# Nanobody mutations against a dinitrogenase iron-molybdenum cofactor biosynthesis protein

This site asks a binder to cover nonpolar leucine and proline side chains on a loop while also satisfying the charged glutamate and lysine side chains of the adjoining helix. Excluding water tends to help at the nonpolar surface, but it is costly around charges left without a partner. The target is a dinitrogenase iron-molybdenum cofactor biosynthesis protein from the Parcubacteria group, and the binder is a 114-residue nanobody. All structures and binding effects here are computed predictions, not measurements.

Target sequence: MKVCVTSSGPDLNSLVDLRFGRCLYFIFVDSEDEDKIDVVPNKGIEAARGAGIQSAQTVIDQGAEAVISGNMGPNSFMVLTSSRIKIFQTLPGLTVKEAIEAFRNNNLPEITQPVGPGFGAKFGRGGHGGRGKGFGLRRRGR

Starting nanobody: QVQLQESGGGLVQAGGSLRLSCAASGSIFDIIKMGWYRQAPGKQREFVAISVAGINIYAGSVKGRFTISRDNAKNTVYLQMNSLEPEDTAVYYCNVRTEEGDYWGQGTQVTVSA

A model of the two together, with the target as the first chain:
């Protein structure tokens, strides 16, 4: 299957970008053949409005069946899920390659409902809080 | 400001086992991820096993043979390596990621003879 990871850089050793709509790059990887990667800079990052919808359209146009990312607004969520694309939450501090391996091992929680603005900052950016690092995502992934 | 102390490397025959340890000390208040990476001669460093948010993630080549474990009270990560193959020969590096940066050990050699 073709999997999209939002990335802070253009290669598999780049950190996952926790922002879906305004990530720097989309990296597309075939789950059966890691040597086939496509790197697409996110043109939507410059949009004044609708970056999430533009980013979701880019993912759809590339034929991805799943997305690994962090912060996901309701518009992006609805566009992706309307196209039958599954959405998975990354863990804090992963590189793109580590996130892909976590996905293959079924270690990433699936997001099954919209996430409002500001949610992603609580776990993926390493901030301190009473909720613990990254564990809030496990509860949402069941 | 974080110091990493690795131990457990060495020479072993194929099919054998080794256990690596890595203790982190210093300013280690907000550990995000701990784990093991390796680099064989002429190859890029690759992840082996990492522990993050209570979840263990393995590279496909070691899944089922290697087990990572973590003692958060001691800020120590372990790698149990079973059923070792010559392809596992590499320098193994401990890594700790915090809010303030990545820290790496000096590496320990693991050599698996046929």
């Amino acid at each position: 299957m073709k999997v999209c990871v939002t990335s802070s850089g253009p290669d598999l050793n780049s950190l996952v970008d926790l922002r879906f709509g305004r990530c720097l790059y989309f990296i597309f990887v075939d789950s059966e053949d890691e040597d086939k990667i496509d790197v697409v800079p996110n043109k939507g990052i410059e949009a004044a409005r609708g970056a999430g919808i533009q980013s979701a359209q880019t993912v759809i146009d590339q034929g991805a069946e799943a997305v690994i990312s962090g912060n996901m607004g309701p518009n992006s969520f609805m566009v992706l899920t309307s196209s039958r694309i599954k959405i998975f939450q990354t863990l804090p501090g992963l590189t793109v390659k580590e996130a892909i391996e976590a996905f293959r091992n079924n270690n990433l929680p699936e997001i099954t409902q919209p996430v409002g603005p500001g949610f992603g900052a609580k776990f993926g950016r390493g901030g301190h809080g009473g909720r613990g690092k990254g564990f809030g995502l496990r509860r949402r992934g069941r | 400001q974080v110091q990493l102390q690795e131990s457990g490397g060495g020479l072993v025959q194929a099919g054998g086992s080794l256990r690596l340890s890595c203790a982190a000390s210093g300013s280690i208040f907000d550990i995000i991820k701990m784990g093991w990476y390796r680099q064989a001669p002429g190859k890029q460093r690759e992840f082996v096993a990492i522990s993050v948010a209570g979840i263990n993630i393995y590279a496909g080549s070691v899944k089922g043979r290697f087990t990572i474990s973590r003692d958060n009270a001691k800020n120590t990560v372990y790698l149990q390596m079973n059923s070792l193959e010559p392809e596992d020969t590499a320098v193994y590096y401990c890594n700790v990621r915090t809010e303030e940066g990545d820290y790496w050990g000096q590496g320990t050699q693991v050599t698996v003879s046929a």

Numbering is sequential along each chain and follows no antibody scheme. In the starting model, binder Lys33 and Tyr37 make polar contacts with target Glu98, and binder Phe47, Ile50 and Ile57 lie against the same helix. Binder Ile32, Val52 and Ile55 cover the target loop at Leu91 and Pro92. Each mutant is made from the running best and compared with it.

Mutant 1. D30Q removes the charge from binder Asp30, a CDR1 residue with no stable target contact. The predicted effect is neutral, and the starting design remains the running best. Gln30 also forms no lasting contact, which suggests that this charge matters little.

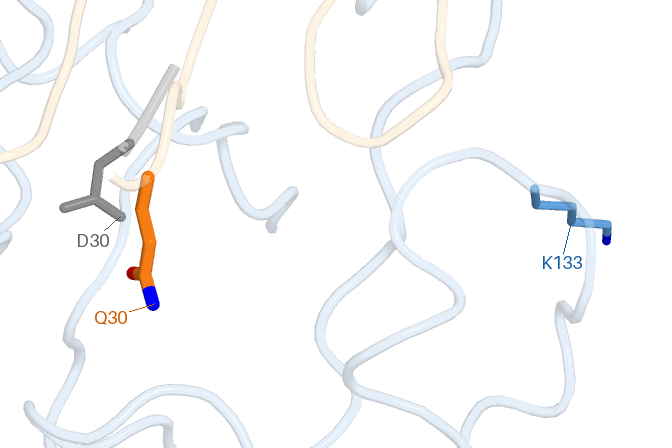
D30Q and target Lys133, with the old side chain in gray, the new one in orange and the target in blue. The close-ups each come from a single predicted structure, whose polar contacts are dashed; the discussion ignores those that don't recur across predictions.

Mutant 2. K33R replaces binder Lys33 in CDR1, which forms a salt bridge with target Glu98 and a hydrogen bond to the backbone of target Gly93. The mutation is strongly disfavored by the calculation and is dropped. The nanobody can no longer be placed reliably on the target. Arginine keeps the positive charge, so its broad guanidinium group may be a poor fit where lysine's compact tip reaches both partners.

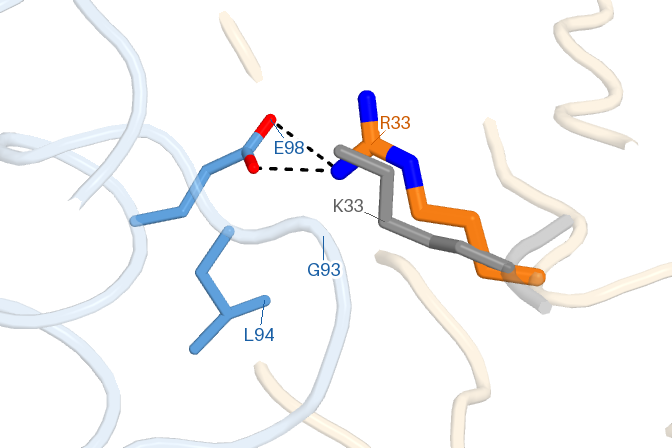
K33R with target Gly93, Leu94 and Glu98.

Mutant 3. K33Q puts a neutral amide in place of the same lysine that links target Gly93 and Glu98. The predicted effect is large and negative, so Lys33 stays. No dependable binding arrangement emerges. Glutamine can donate hydrogen bonds, but it is shorter and cannot form a salt bridge, which probably leaves target Glu98 less well paired.

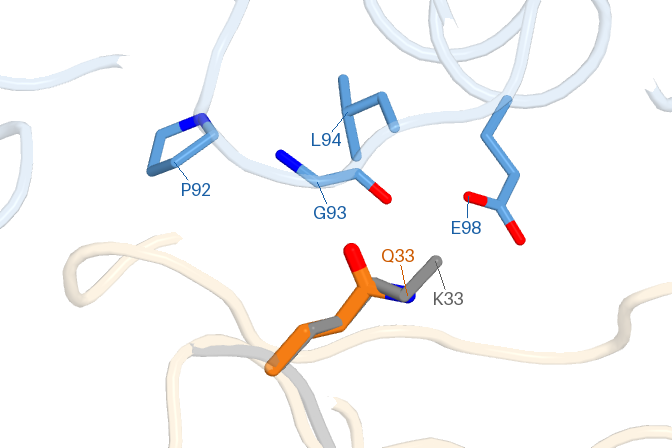
K33Q superimposed on the earlier design's pose, with target Pro92, Gly93, Leu94 and Glu98.

Mutant 4. G54Q adds a polar side chain at binder Gly54 in CDR2, which has no persistent partner on the target. The calculation finds little difference, and glycine is retained. Gln54 gains no partner either, so it appears to be accommodated without adding to the interface.

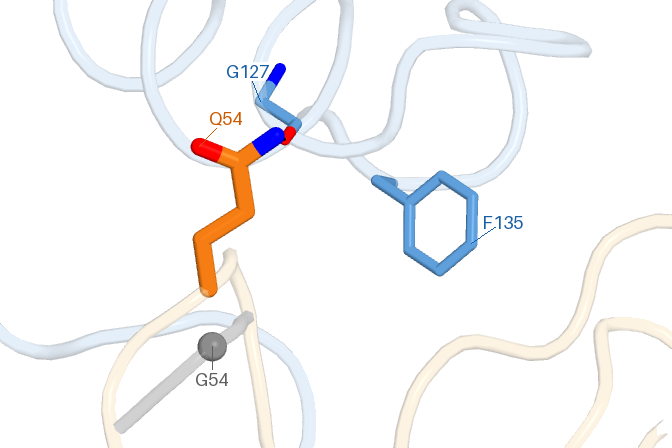
G54Q with target Gly127 and Phe135.

Mutant 5. A59T enlarges binder Ala59 in CDR2, which just grazes target Glu101. The mutant is neither favored nor disfavored and is not kept. Thr59 brushes target Lys97 as well as Glu101, but both contacts seem too light to matter.

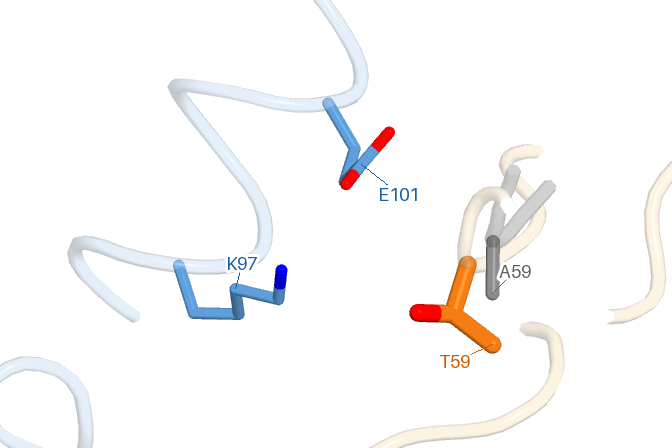
A59T with target Lys97 and Glu101.

Mutant 6. G54K introduces a positive charge at binder Gly54, which sits outside the contact surface. Predicted binding is about the same, and the running best stands. Lys54 finds no regular target partner, so its charge presumably goes unused.

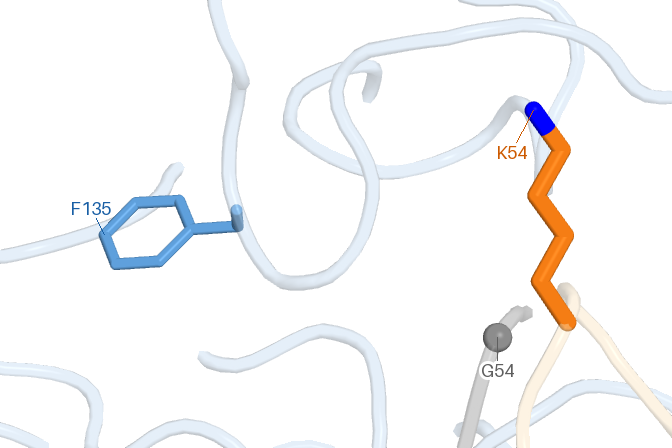
G54K with target Phe135.

Mutant 7. D30W exchanges binder Asp30, which does not engage the target, for a large aromatic residue. The calculation shows no preference, so aspartate stays. Even Trp30 establishes no stable contact, and a large ring is unlikely to help without a surface to lie against.

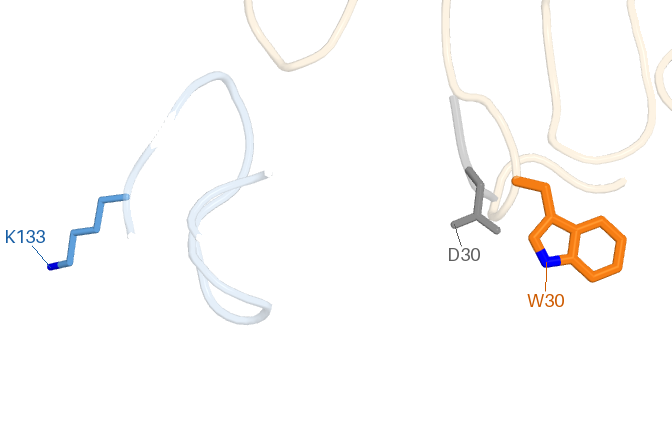
D30W with target Lys133.

Mutant 8. K33D reverses the charge of binder Lys33, the partner of target Gly93 and Glu98. The calculation heavily disfavors this mutant, and it is discarded. The modelled complex is too uncertain to assign contacts. Aspartate could repel target Glu98 and cannot replace lysine as a hydrogen-bond donor. Together, the arginine, glutamine and aspartate results suggest that this position depends on lysine's shape as well as its charge.

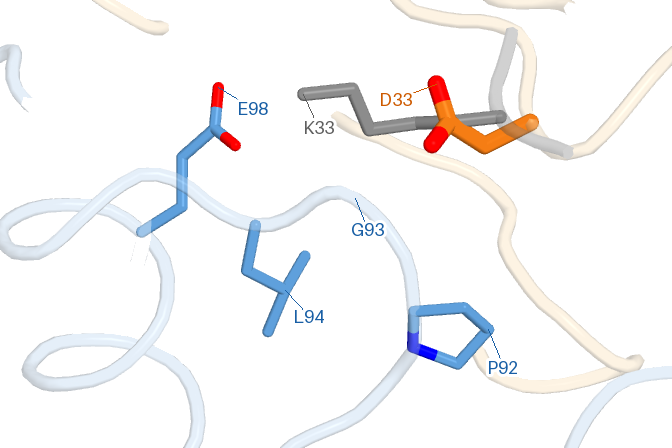
K33D superimposed on the earlier design's pose, with target Pro92, Gly93, Leu94 and Glu98.

Mutant 9. E99Q neutralizes binder Glu99 in CDR3, which makes no sustained target contact. The predicted effect is negligible, and the mutation is set aside. Gln99 is similarly unengaged, implying that the interface does not rely on this acid.

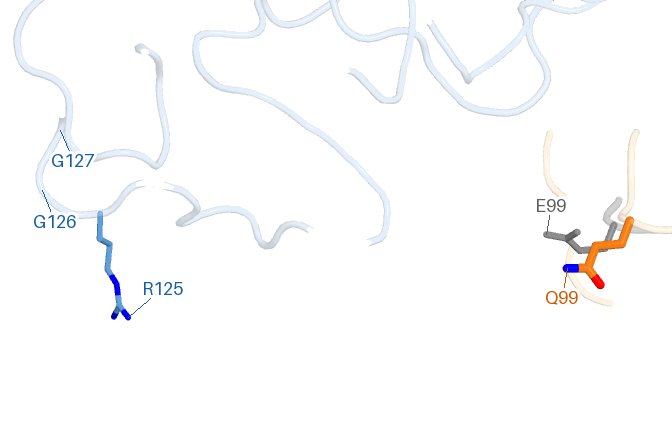
E99Q with target Arg125, Gly126 and Gly127.

Mutant 10. E99D keeps the charge of that same noncontacting glutamate but shortens the side chain by one carbon. The mutant comes out level with the running best, which keeps Glu99. Asp99 has no lasting target contact, so length seems to matter as little as charge here.

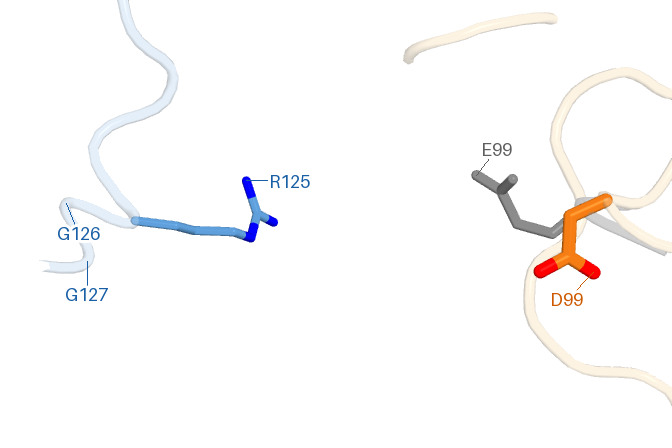
E99D with target Arg125, Gly126 and Gly127.

Mutant 11. I55V trims binder Ile55 in CDR2, which rests against target Leu91 and Asn107. The predicted effect is neutral, and isoleucine remains. Val55 reaches both of the same residues, which suggests that the extra methyl group is dispensable.

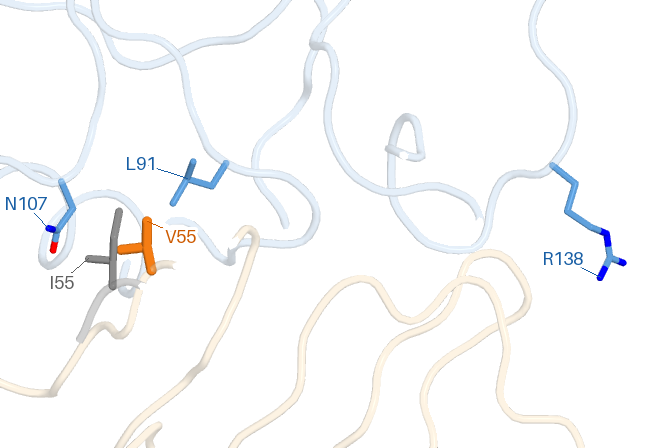
I55V with target Leu91, Asn107 and Arg138.

Mutant 12. I31L moves the side-chain branch of binder Ile31, a CDR1 residue without a consistent target contact. The calculation rates the two designs about equally, and Ile31 is kept. Leu31 also stays out of the interface, probably making its shape unimportant to the target.

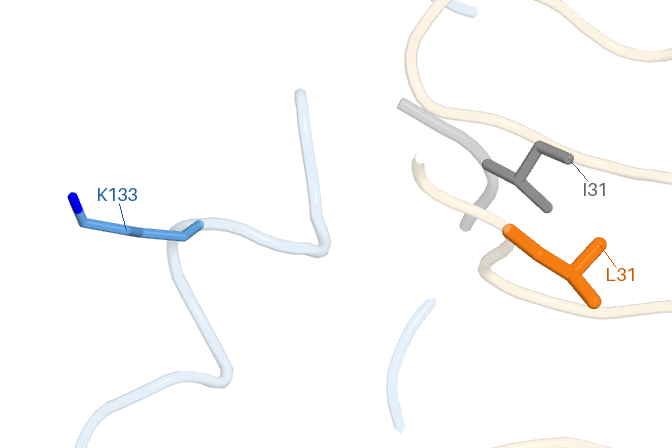
I31L with target Lys133.

Mutant 13. A53Q lengthens binder Ala53 in CDR2, which only skims target Leu91. The predicted effect is positive, and this mutant becomes the running best. Gln53 lies against target Pro92. The likely benefit is reach, since the longer side chain can cover part of the proline ring. Although glutamine is polar, its modelled contact is a packing one, with no hydrogen bond to the target evident.

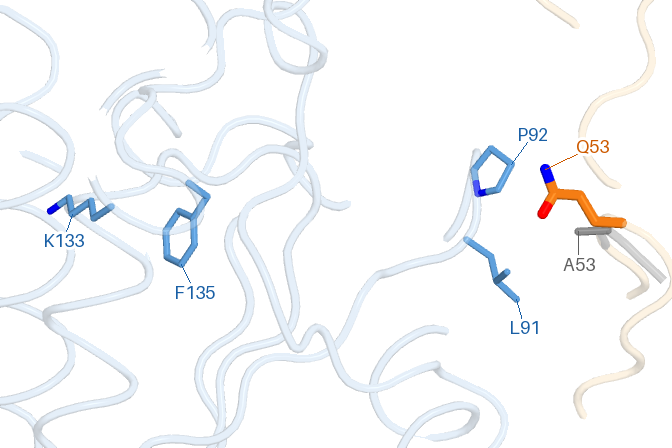
A53Q with target Leu91, Pro92, Lys133 and Phe135.

Mutant 14. D102E, made in the design carrying A53Q, extends binder Asp102 in CDR3, which lies clear of the target. The calculation registers no real change, so Asp102 stays. Binder Glu102 forms no stable contact, and one more carbon apparently does not close the distance.

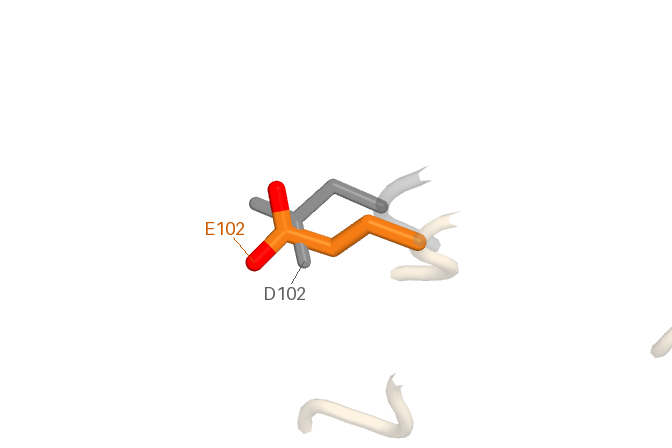
D102E, with no target residue near enough to draw.

Mutant 15. E100S substitutes a small, neutral residue for binder Glu100 in CDR3, which has no regular target partner. The predicted effect is neutral, and the mutation is not carried forward. Ser100 has no such partner either. The nanobody shifts its position on the target, a movement that the contacts at this residue do not explain.

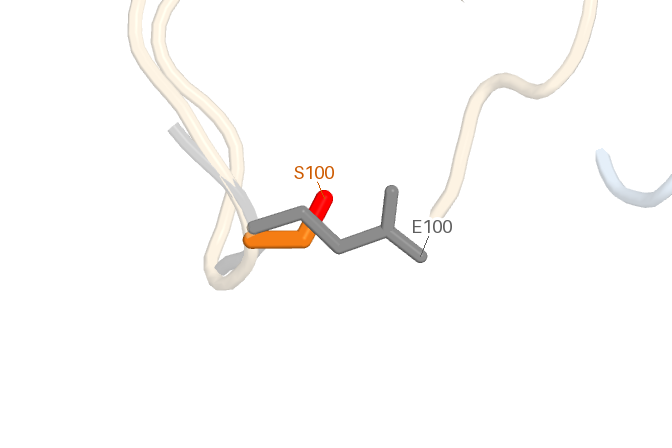
E100S with the old binder superimposed on the new pose and no target residue near enough to draw.

Mutant 16. I50V removes a methyl group from binder Ile50 in CDR2, which sits against target Glu98. The mutation is favored by the calculation and joins A53Q in the running best. Val50 still sits against Glu98, so the contacts alone do not explain the gain. One possibility is that valine leaves more room for this glutamate to meet binder Lys33 and Tyr37.

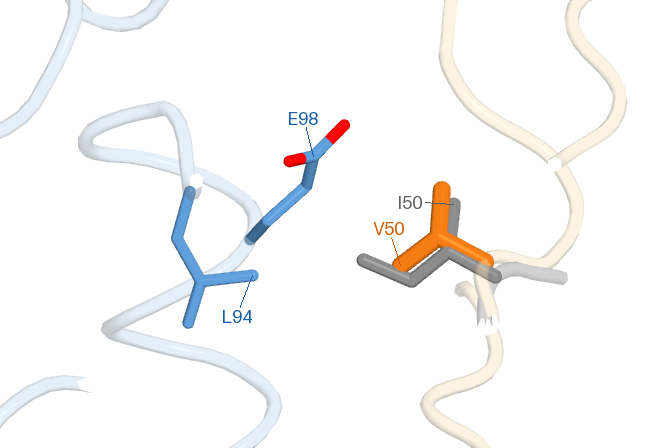
I50V with target Leu94 and Glu98.

Mutant 17. G101N, made in the I50V/A53Q design, adds an amide side chain at binder Gly101, a CDR3 residue with no persistent target contact. Predicted binding is essentially unchanged, and glycine stays. Asn101 picks up no contact, probably because it is too far from the target.

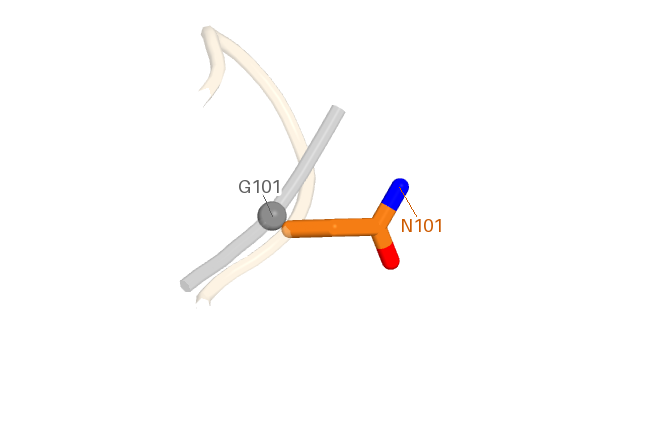
G101N, with no target residue near enough to draw.

The best design overall is I50V/A53Q. The calculation strongly favors it over the start, although confidence in its predicted interface is only moderate.

Final nanobody: QVQLQESGGGLVQAGGSLRLSCAASGSIFDIIKMGWYRQAPGKQREFVAVSVQGINIYAGSVKGRFTISRDNAKNTVYLQMNSLEPEDTAVYYCNVRTEEGDYWGQGTQVTVSA

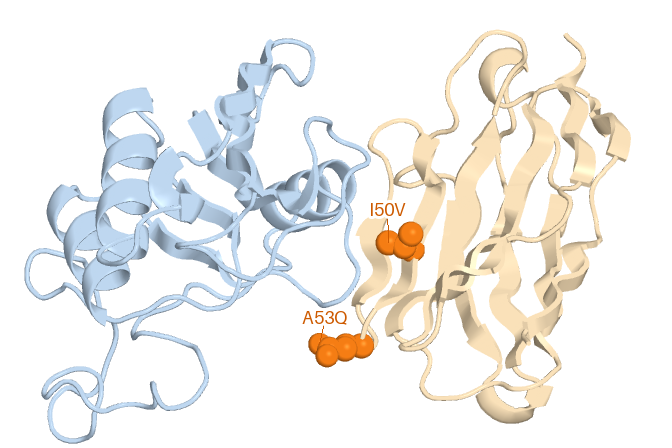
The final complex, with the target in pale blue, the binder in pale orange and the I50V/A53Q side chains as orange spheres.

## What the predictions favor at this site

The modelled interface centers on target Glu98. The predictions strongly favor lysine at binder position 33, where it pairs with this glutamate and also bonds to the backbone of target Gly93. Binder Tyr37 supplies a further hydrogen bond to Glu98, while binder Phe47 and Val50 pack around it. At position 50, valine is preferred to the bulkier isoleucine.

The target loop at Leu91 and Pro92 is met by binder Ile32, Val52, Gln53 and Ile55. Glutamine is favored over alanine at position 53, probably for its reach, and either isoleucine or valine serves at position 55. Elsewhere, binder Ile57 covers target Leu94, Glu101 and Ala102, and binder Lys63 hydrogen-bonds to target Asn105. Binder Arg97 also lies against target Leu15 and Gly93 in the final model. The roles of positions that were never mutated rest on modelled contacts alone.

The mutations tried at binder positions 30, 31, 54, 59 and 99 to 102, which contact the target lightly or not at all, offer no predicted gain. The predictions favor adjusting side-chain size beside target Pro92 and Glu98 while avoiding replacement of binder Lys33, even by arginine.